Engineer: The target is ribonuclease P protein component 2 from a Candidatus Woesearchaeota archaeon.

Target sequence: MKPLLPSLRERKRYLVYEIISNGPIQDTKTVSKTFWSAFNRYLGELGCSQAGIMILEDKYNKQNQRGVIRVNNKFVDKIIANLALIDNIDNQKTIVNTVGVSGTLKKAQGKYIAA

Starting minibinder sequence: LFEEFMAKSGGDLSSDERMEELRAGNLAHVIYIIIDRKLRRKYKGKKNKKKYKKLKKILKKILKIMFKIILIIFNN

Co-folded model of the target and the binder:
């Protein structure tokens, strides 16, 4: 089992974000485009590929504006910081807060998105 | 932690002032999450559980003070 040490494999984490804005932000594609633009600017194309970013658009809750991003554990802190720097989505002033991070999608949804 | 900062925000603030207060709270919360994740990695395991919990309480206390200082700076 030498080449398969668990410490050498990337662990995925589920980051729950919350978009705080005065008006509603309900278009998940616009949110995703804004996030990808920020990720590419900060990490570059190679960094984004290494980060294993998956924006789960189908898990976006329009009522509380919370959604989920899956990312490699090594990149979670960088993604949290990058999201905090986003100040505009869809021509609205925004704050992108990280509500929490979990190891499974079910925990992320149950603990942080439930509504 | 972010929700604790939000609950302390006054309801009489203007929309712009409320957004800046929220932004300061978000910054403190982001720092908390990042540091907490580093503490969990450093102090994982049962023998470190009490030390981790103690450090976590200290971190929360420091960040609450930092949030207040950030608000004072932005309001001046």
């Amino acid at each position: 089992m030498k080449p398969l040490l668990p410490s050498l494999r990337e662990r995925k984490r589920y980051l729950v974000y919350e978009i705080i804005s005065n008006g509603p932000i309900q278009d998940t594609k616009t949110v995703s485009k804004t996030f990808w633009s920020a990720f590419n600017r900060y990490l570059g194309e190679l960094g984004c590929s290494q980060a294993g970013i998956m924006i789960l658009e189908d898990k976006y809750n329009k009522q509380n504006q919370r959604g989920v991003i899956r990312v490699n554990n090594k990149f979670v802190d960088k993604i949290i910081a990058n999201l905090a720097l986003i100040d505009n989505i869809d021509n609205q002033k925004t704050i992108v807060n990280t509500v929490g991070v979990s190891g499974t999608l079910k925990k992320a949804q149950g603990k942080y998105i439930a509504a | 932690l972010f929700e604790e900062f939000m609950a302390k925000s006054g309801g009489d603030l203007s929309s712009d002032e409320r957004m800046e207060e929220l932004r300061a709270g978000n910054l403190a919360h982001v720092i908390y999450i990042i540091i907490d994740r580093k503490l969990r990695r450093k102090y994982k395991g049962k023998k470190n559980k009490k030390k981790y919990k103690k450090l976590k309480k200290i971190l929360k206390k420091i960040l609450k003070i930092m949030f207040k200082i950030i608000l004072i700076i932005f309001n001046n």

Analyst: All structures and binding outcomes here are predicted by computation rather than measured.

Engineer: The first mutant carries N26F and V30I in the binder. How does it fare?

Analyst: Computed binding goes down. In the starting design, N26 lies against the target's I95 and N97, and V30 against its I80. Both replacements are larger and may crowd the interface, but the mutant has no reliable docked position to confirm that.

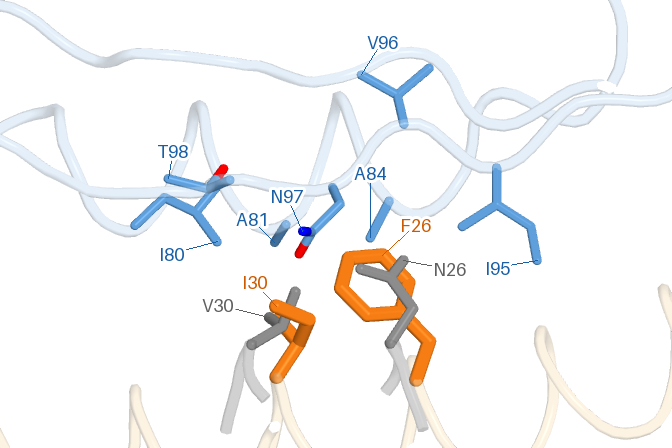
Binder edits N26F and V30I near target I80, I95 and N97, with old side chains gray, new ones orange and target residues blue. Each close-up shows one of several predicted models, with close polar atoms joined by dashes; the text follows the consensus of the predictions, so the two can differ.

Engineer: What about F2N, R23Q, N26M and H29T?

Analyst: They lower computed binding. F2 originally rests on target I20 and N97, while R23 and H29 hydrogen-bond to the target backbone at T94 and T98. Shorter side chains might not reach those partners, and methionine lacks N26's polar amide. The placement is uncertain, so the cause stays open.

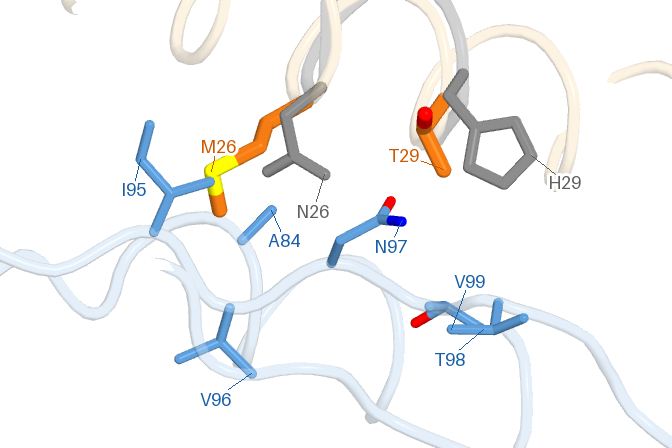
H29T and N26M near target I95, N97 and T98, with the mutant overlaid on the earlier pose.

Engineer: And F2M, D16E, L22T and K38M?

Analyst: Computed binding drops here too. In the starting design, D16 and L22 only graze the target, but K38 forms a salt bridge with its D77. Methionine cannot supply that charge, or F2's aromatic ring. With no dependable model of the complex, I can't single out an edit.

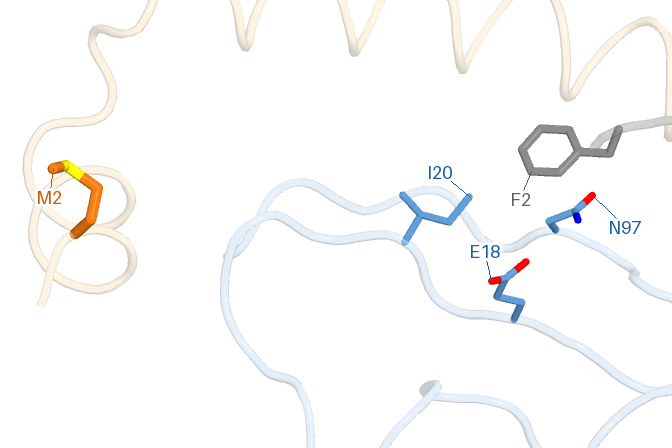
F2M near target E18, I20 and N97, with the mutant superimposed on the earlier pose.

Engineer: What happens with M19T and V30K?

Analyst: Computed binding falls sharply. M19 normally spreads across target K93, T94 and I95, and V30 meets target I80. Threonine has less reach, and lysine brings a charge to a hydrophobic spot. Either could hurt, though the mutant's own contacts cannot be trusted.

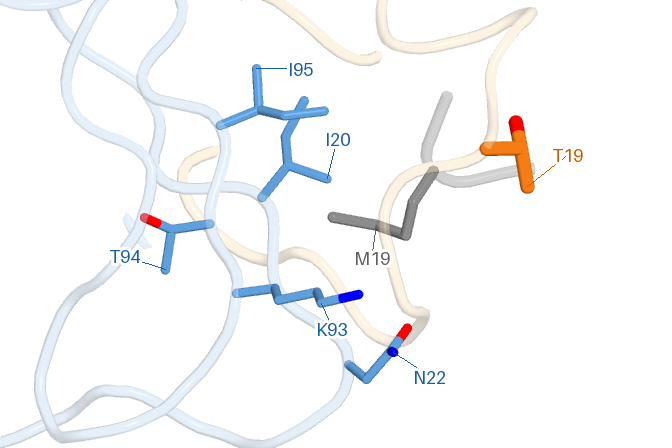
M19T near target K93, T94 and I95, with the mutant placed on the earlier pose.

Engineer: How do E3H, M6I, S15P and V30A do together?

Analyst: Computed binding goes up, making this mutant the current lead. H3 now brushes target E18 and R66, I6 makes no lasting contact, and P15 gives up serine's hydrogen bond to target N22. A30 sits lightly by target I80 and A84. Meanwhile, the unedited N26 gains hydrogen bonds to target N97 and the V96 backbone, and H29 also bonds to N97. Perhaps the smaller alanine lets the binder's second helix settle closer, but no mutant isolates it.

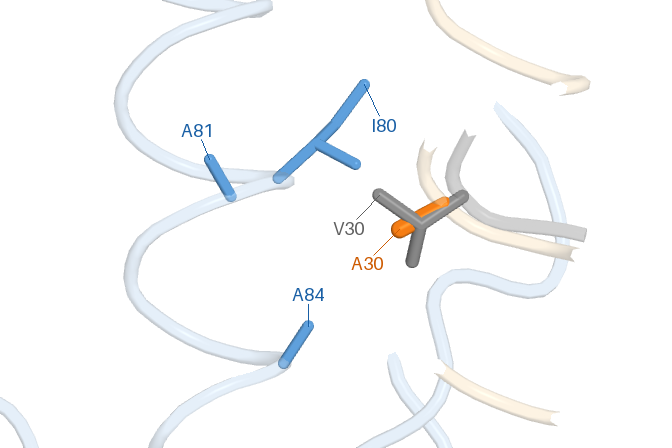
V30A beside target I80, A81 and A84.

Engineer: Building on that, what do F2Y, P15A, D16L and R37E give?

Analyst: A large drop in computed binding. In the current lead, D16 forms a salt bridge with target K93, which leucine cannot do. R37 pairs with target D77, hydrogen-bonds to N73 and leans on V76. Glutamate there could repel D77, although no credible pose emerges to show it.

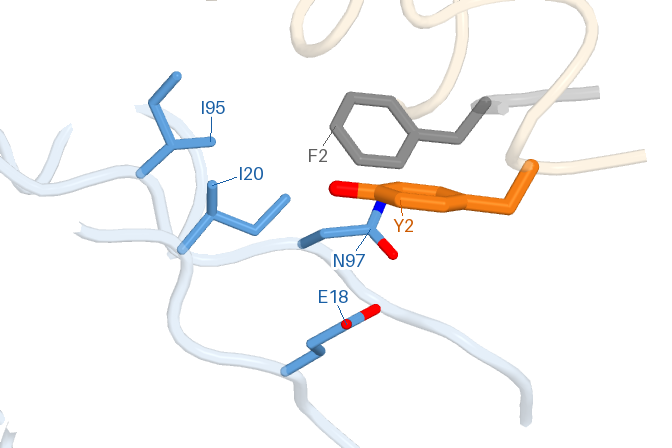
F2Y near target I20 and N97, with the mutant overlaid on the earlier pose.

Engineer: What about K8A and G25A?

Analyst: Computed binding stays about level, and the current lead stands. Neither position holds a contact with the target before or after, which fits the lack of effect.

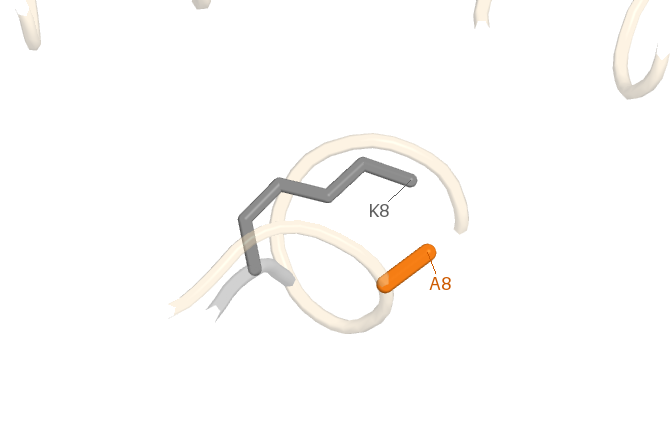
K8A, with the old binder superimposed on the new pose and no target residue near enough to draw.

Engineer: Next comes M19F, N26W, L27F and I34N.

Analyst: Computed binding goes far down. Aromatic rings arrive where M19 meets target K93 through I95, N26 bonds to target V96 and N97, and L27 touches target A84. I34, which rests on target D77 and I80, turns polar. Crowding and lost hydrogen bonds are plausible, but the docking is too uncertain to tell.

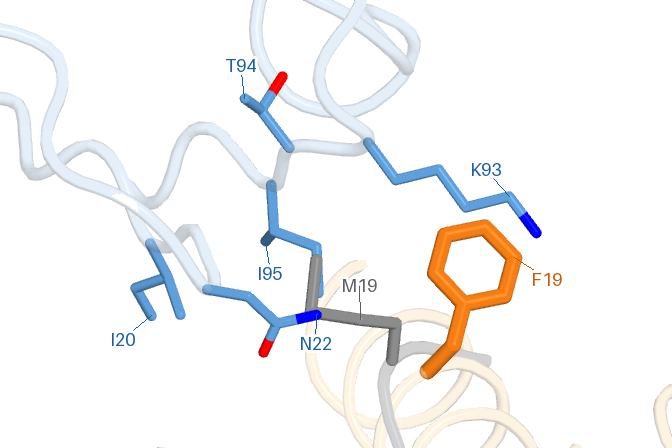
M19F near target K93, T94 and I95, with the mutant laid over the earlier pose.

Engineer: And R23K, N26L, I33V and I34H?

Analyst: That set also cuts computed binding heavily. In the current lead, R23 lies along target D87 and I95 and bonds to the T94 backbone. Lysine keeps the charge but not arginine's broad hydrogen-bonding tip. Leucine is close to N26 in size, yet its side chain cannot hydrogen-bond. These remain guesses, as the mutant finds no convincing position.

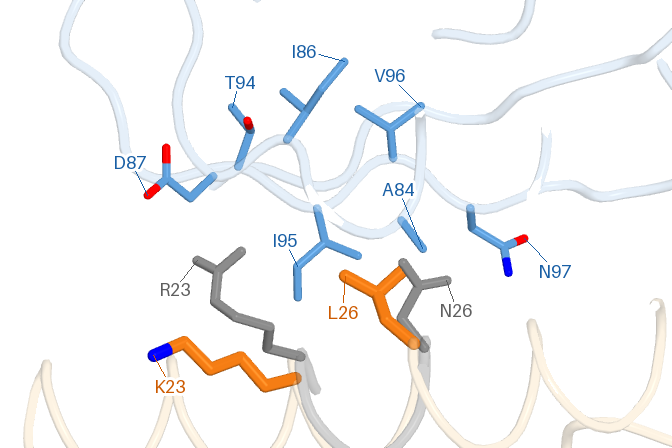
N26L and R23K near target D87, T94, I95 and N97, with the mutant overlaid on the earlier pose.

Engineer: What comes of N26K, I33R, K38A and R41A?

Analyst: Computed binding plunges. Long, charged side chains replace N26 and I33, the latter a light contact with target I80 and T98. The alanines remove K38's salt bridge and R41's glancing contact with target D77. Positive charge thus moves away from an acidic partner, a possible cause that the unreliable pose cannot establish.

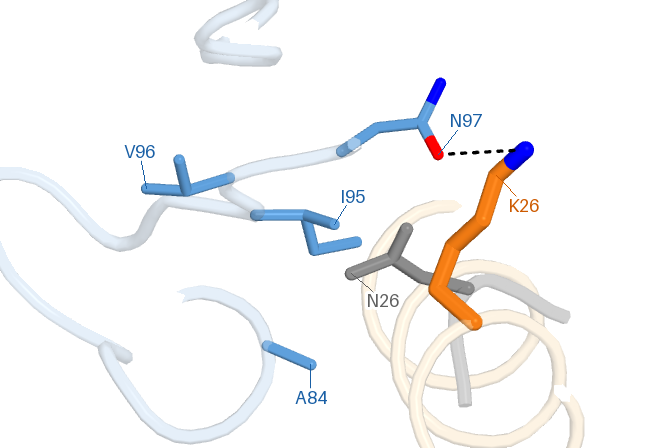
N26K beside target I95, V96 and N97.

Engineer: How about R23K, A30V, I34S and R41Y?

Analyst: Down goes computed binding, by a wide margin. Valine restores bulk beside target I80, serine offers that residue much less hydrophobic surface than I34 does, and R23's backbone bond is again at risk. The new contacts are unresolved, so this says little about A30V alone.

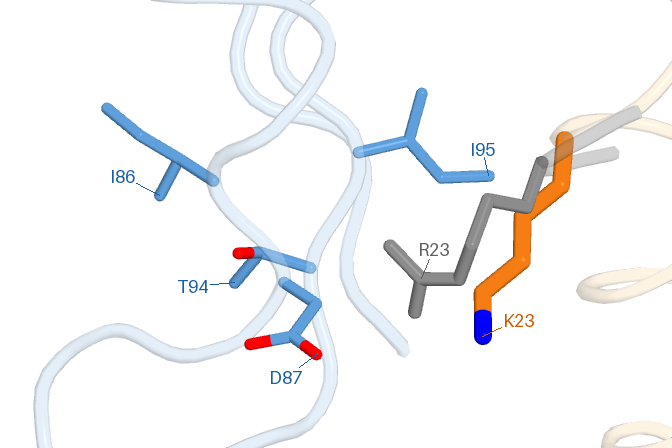
R23K beside target D87, T94 and I95.

Engineer: And L22I, R23H, I34M and K38E?

Analyst: Computed binding is far lower. L22 and R23 both contact target I95 in the current lead, and the edits reshape that fit along with I34's against target I80. K38E also turns a partner of target D77 into a like charge. Repulsion is a reasonable suspicion, without a trustworthy structure behind it.

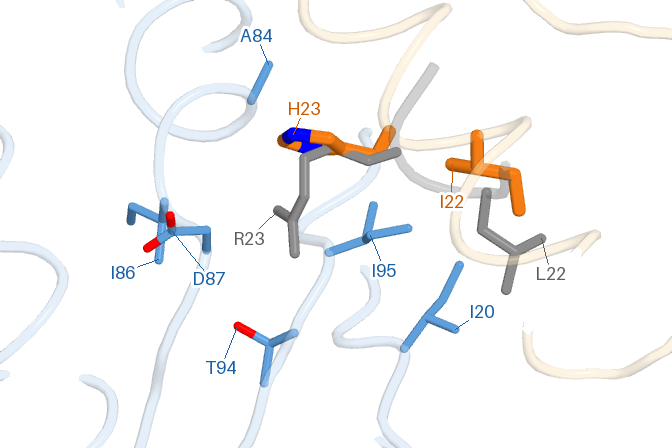
R23H and L22I near target D87, T94 and I95.

Engineer: What do F2S, D16Q, M19S and A30T do?

Analyst: They bring computed binding down. S2 loses contact with target I20 and N97, Q16 loses the salt bridge to target K93, and S19 retains just a trace of contact with target I95. T30 engages target I80 and A84 more fully than alanine, but N26 and H29 lose their bonds to target N97. The added contact apparently cannot offset those losses.

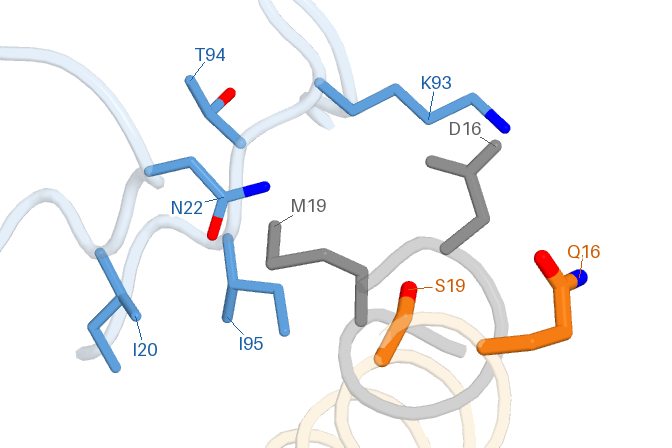
M19S and D16Q near target K93, T94 and I95.

Engineer: What about E21M and L27M?

Analyst: Computed binding rises substantially, and this becomes the current lead. Position 21 stays clear of the target, while M27 contacts target L85 where leucine met A84. Elsewhere, H3 gains hydrogen bonds to target E18 and R66, and H29 loses its bond to the T98 backbone. Flexible methionine may suit the hydrophobic L85, but the contacts don't reveal which edit drives so large a gain.

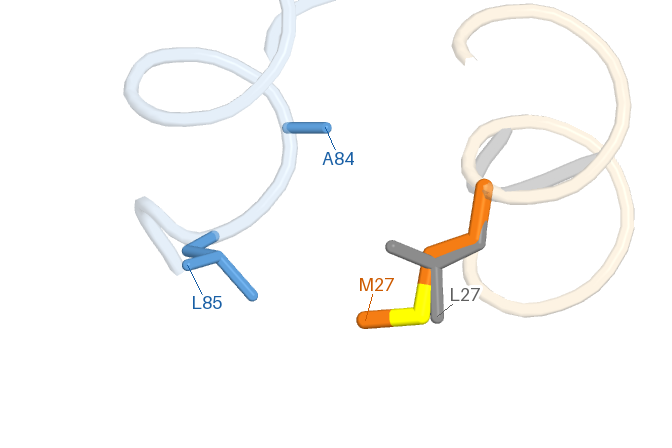
L27M beside target A84 and L85.

Engineer: From there, how do F2Q and R23N fare?

Analyst: Computed binding goes down steeply. Q2 keeps target N97 but loses I20. N23 still touches target I95, yet loses D87 and the T94 backbone bond, probably because it is too short. The D16 salt bridge to target K93 and the N26 bond to target N97 also disappear, suggesting that the loosening spreads along the helix.

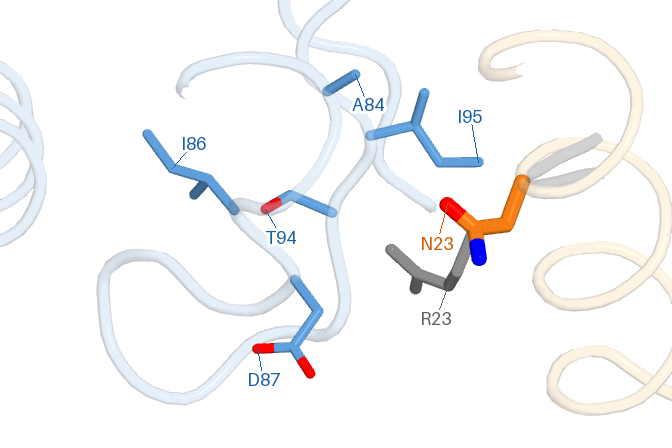
R23N near target D87, T94 and I95.

Engineer: And F2L with R37W?

Analyst: That pair reduces computed binding. L2 keeps target N97 but not I20. W37 lies against target R13, N73, V76 and V101, removing the like-charge encounter with R13 but sacrificing arginine's bonds to N73 and salt bridge to D77. N26 also loses its bond to target N97, and I33 leaves target T98. Bulk seems a poor substitute for the polar contacts, though F2L may contribute.

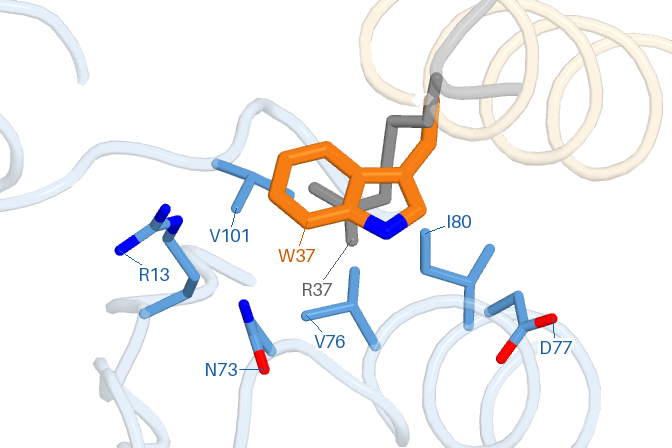
R37W among target R13, N73, V76, D77 and V101.

Engineer: What is the result of N26Y and I34N?

Analyst: A severe fall in computed binding. Y26 touches target I20, I95 and N97, but lacks asparagine's hydrogen bonds. N34 stays against target D77 and I80 and even bonds to the D77 backbone. However, F2 loses target I20 and N97, and H3 loses its bond to target E18. The tyrosine may be displacing the binder's N-terminus.

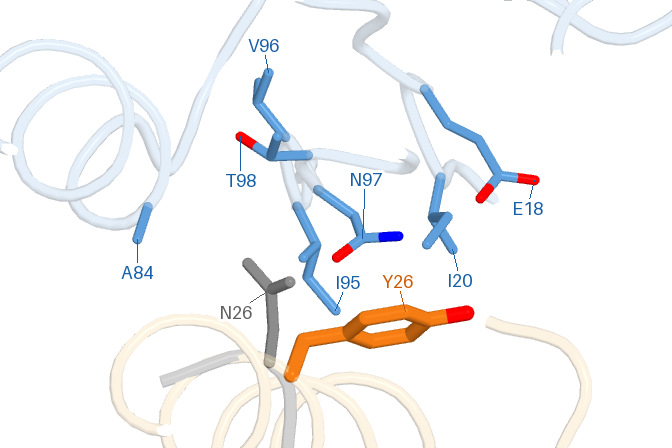
N26Y near target I20, I95, V96 and N97.

Engineer: How about F2N, I6R, M27L and R40K?

Analyst: Computed binding climbs, so these edits enter the current lead. Where I6 only skims target I20, R6 rests against it and forms a salt bridge with target E18, despite the nearby positive R66. N2 leaves the interface, but L1 takes over at target N97, adding a hydrogen bond from its own backbone. H3 loses its bonds to target E18 and R66, L27 returns to target A84, and K40 stays clear. The rearranged N-terminal contacts may explain the gain.

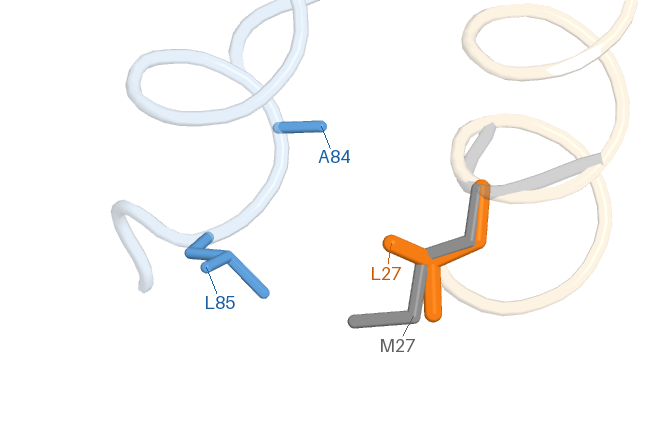
M27L beside target A84 and L85.

Engineer: And R6Q with K38F?

Analyst: Computed binding is essentially unchanged, so the current lead stays. Q6 loses the salt bridge to target E18 and only grazes I20, while F38 loses the bridge to target D77. L1 picks up contact with target I20, and Q6 avoids the like charge of target R66, which may compensate. Neither bridge looks indispensable here.

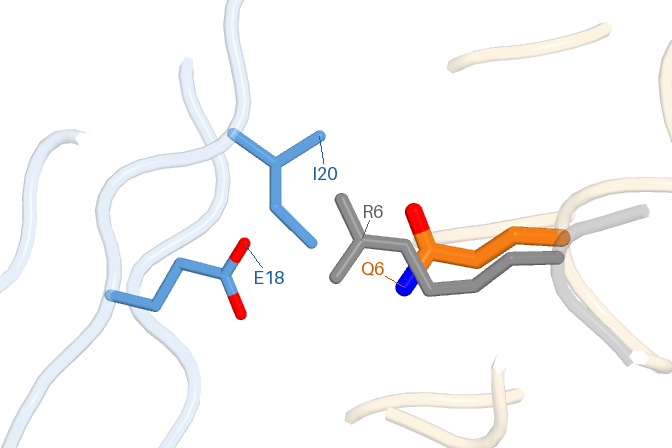
R6Q beside target E18 and I20.

Engineer: Which design is best overall?

Analyst: The one produced by F2N, I6R, M27L and R40K, which also inherits E3H, S15P, E21M and V30A. Its computed binding is far above the starting design's, and its interface is predicted with confidence.

Final sequence: LNHEFRAKSGGDLSPDERMEMLRAGNLAHAIYIIIDRKLKRKYKGKKNKKKYKKLKKILKKILKIMFKIILIIFNN

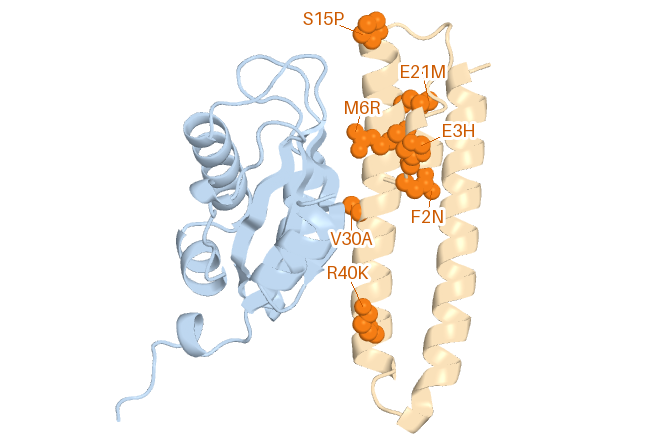
The final complex, with the target pale blue, the binder pale orange and side chains that differ from the start as orange spheres.

Engineer: So what does this target want from a binder?

Analyst: The predictions favor a helix lying along the target's T94 to T98 stretch and its neighboring N73 to L85 helix. Since edits always come in groups, each position's preference is an inference.

At binder position 26, they favor a compact amide that bonds to target N97 and the V96 backbone, with H29 also bonding to N97. Position 23 suits arginine's reach to the target's T94 backbone, and position 37 suits arginine linking target N73 and D77. D16 complements target K93.

Hydrophobic support comes from M19 on target I95, I33 on target T98, I34 on target I80, and leucine or methionine at 27 near target A84 and L85. Small alanine at 30 accompanies the fuller hydrogen-bond network. The N-terminus is more adaptable, with different residues able to cover target I20 and N97, and the salt bridges from R6 and K38 appear optional.

The predictions argue against bulky or nonpolar replacements at 26, shorter side chains at 19 and 23, polar ones at 34, lysine at 30, and negative charge facing target D77.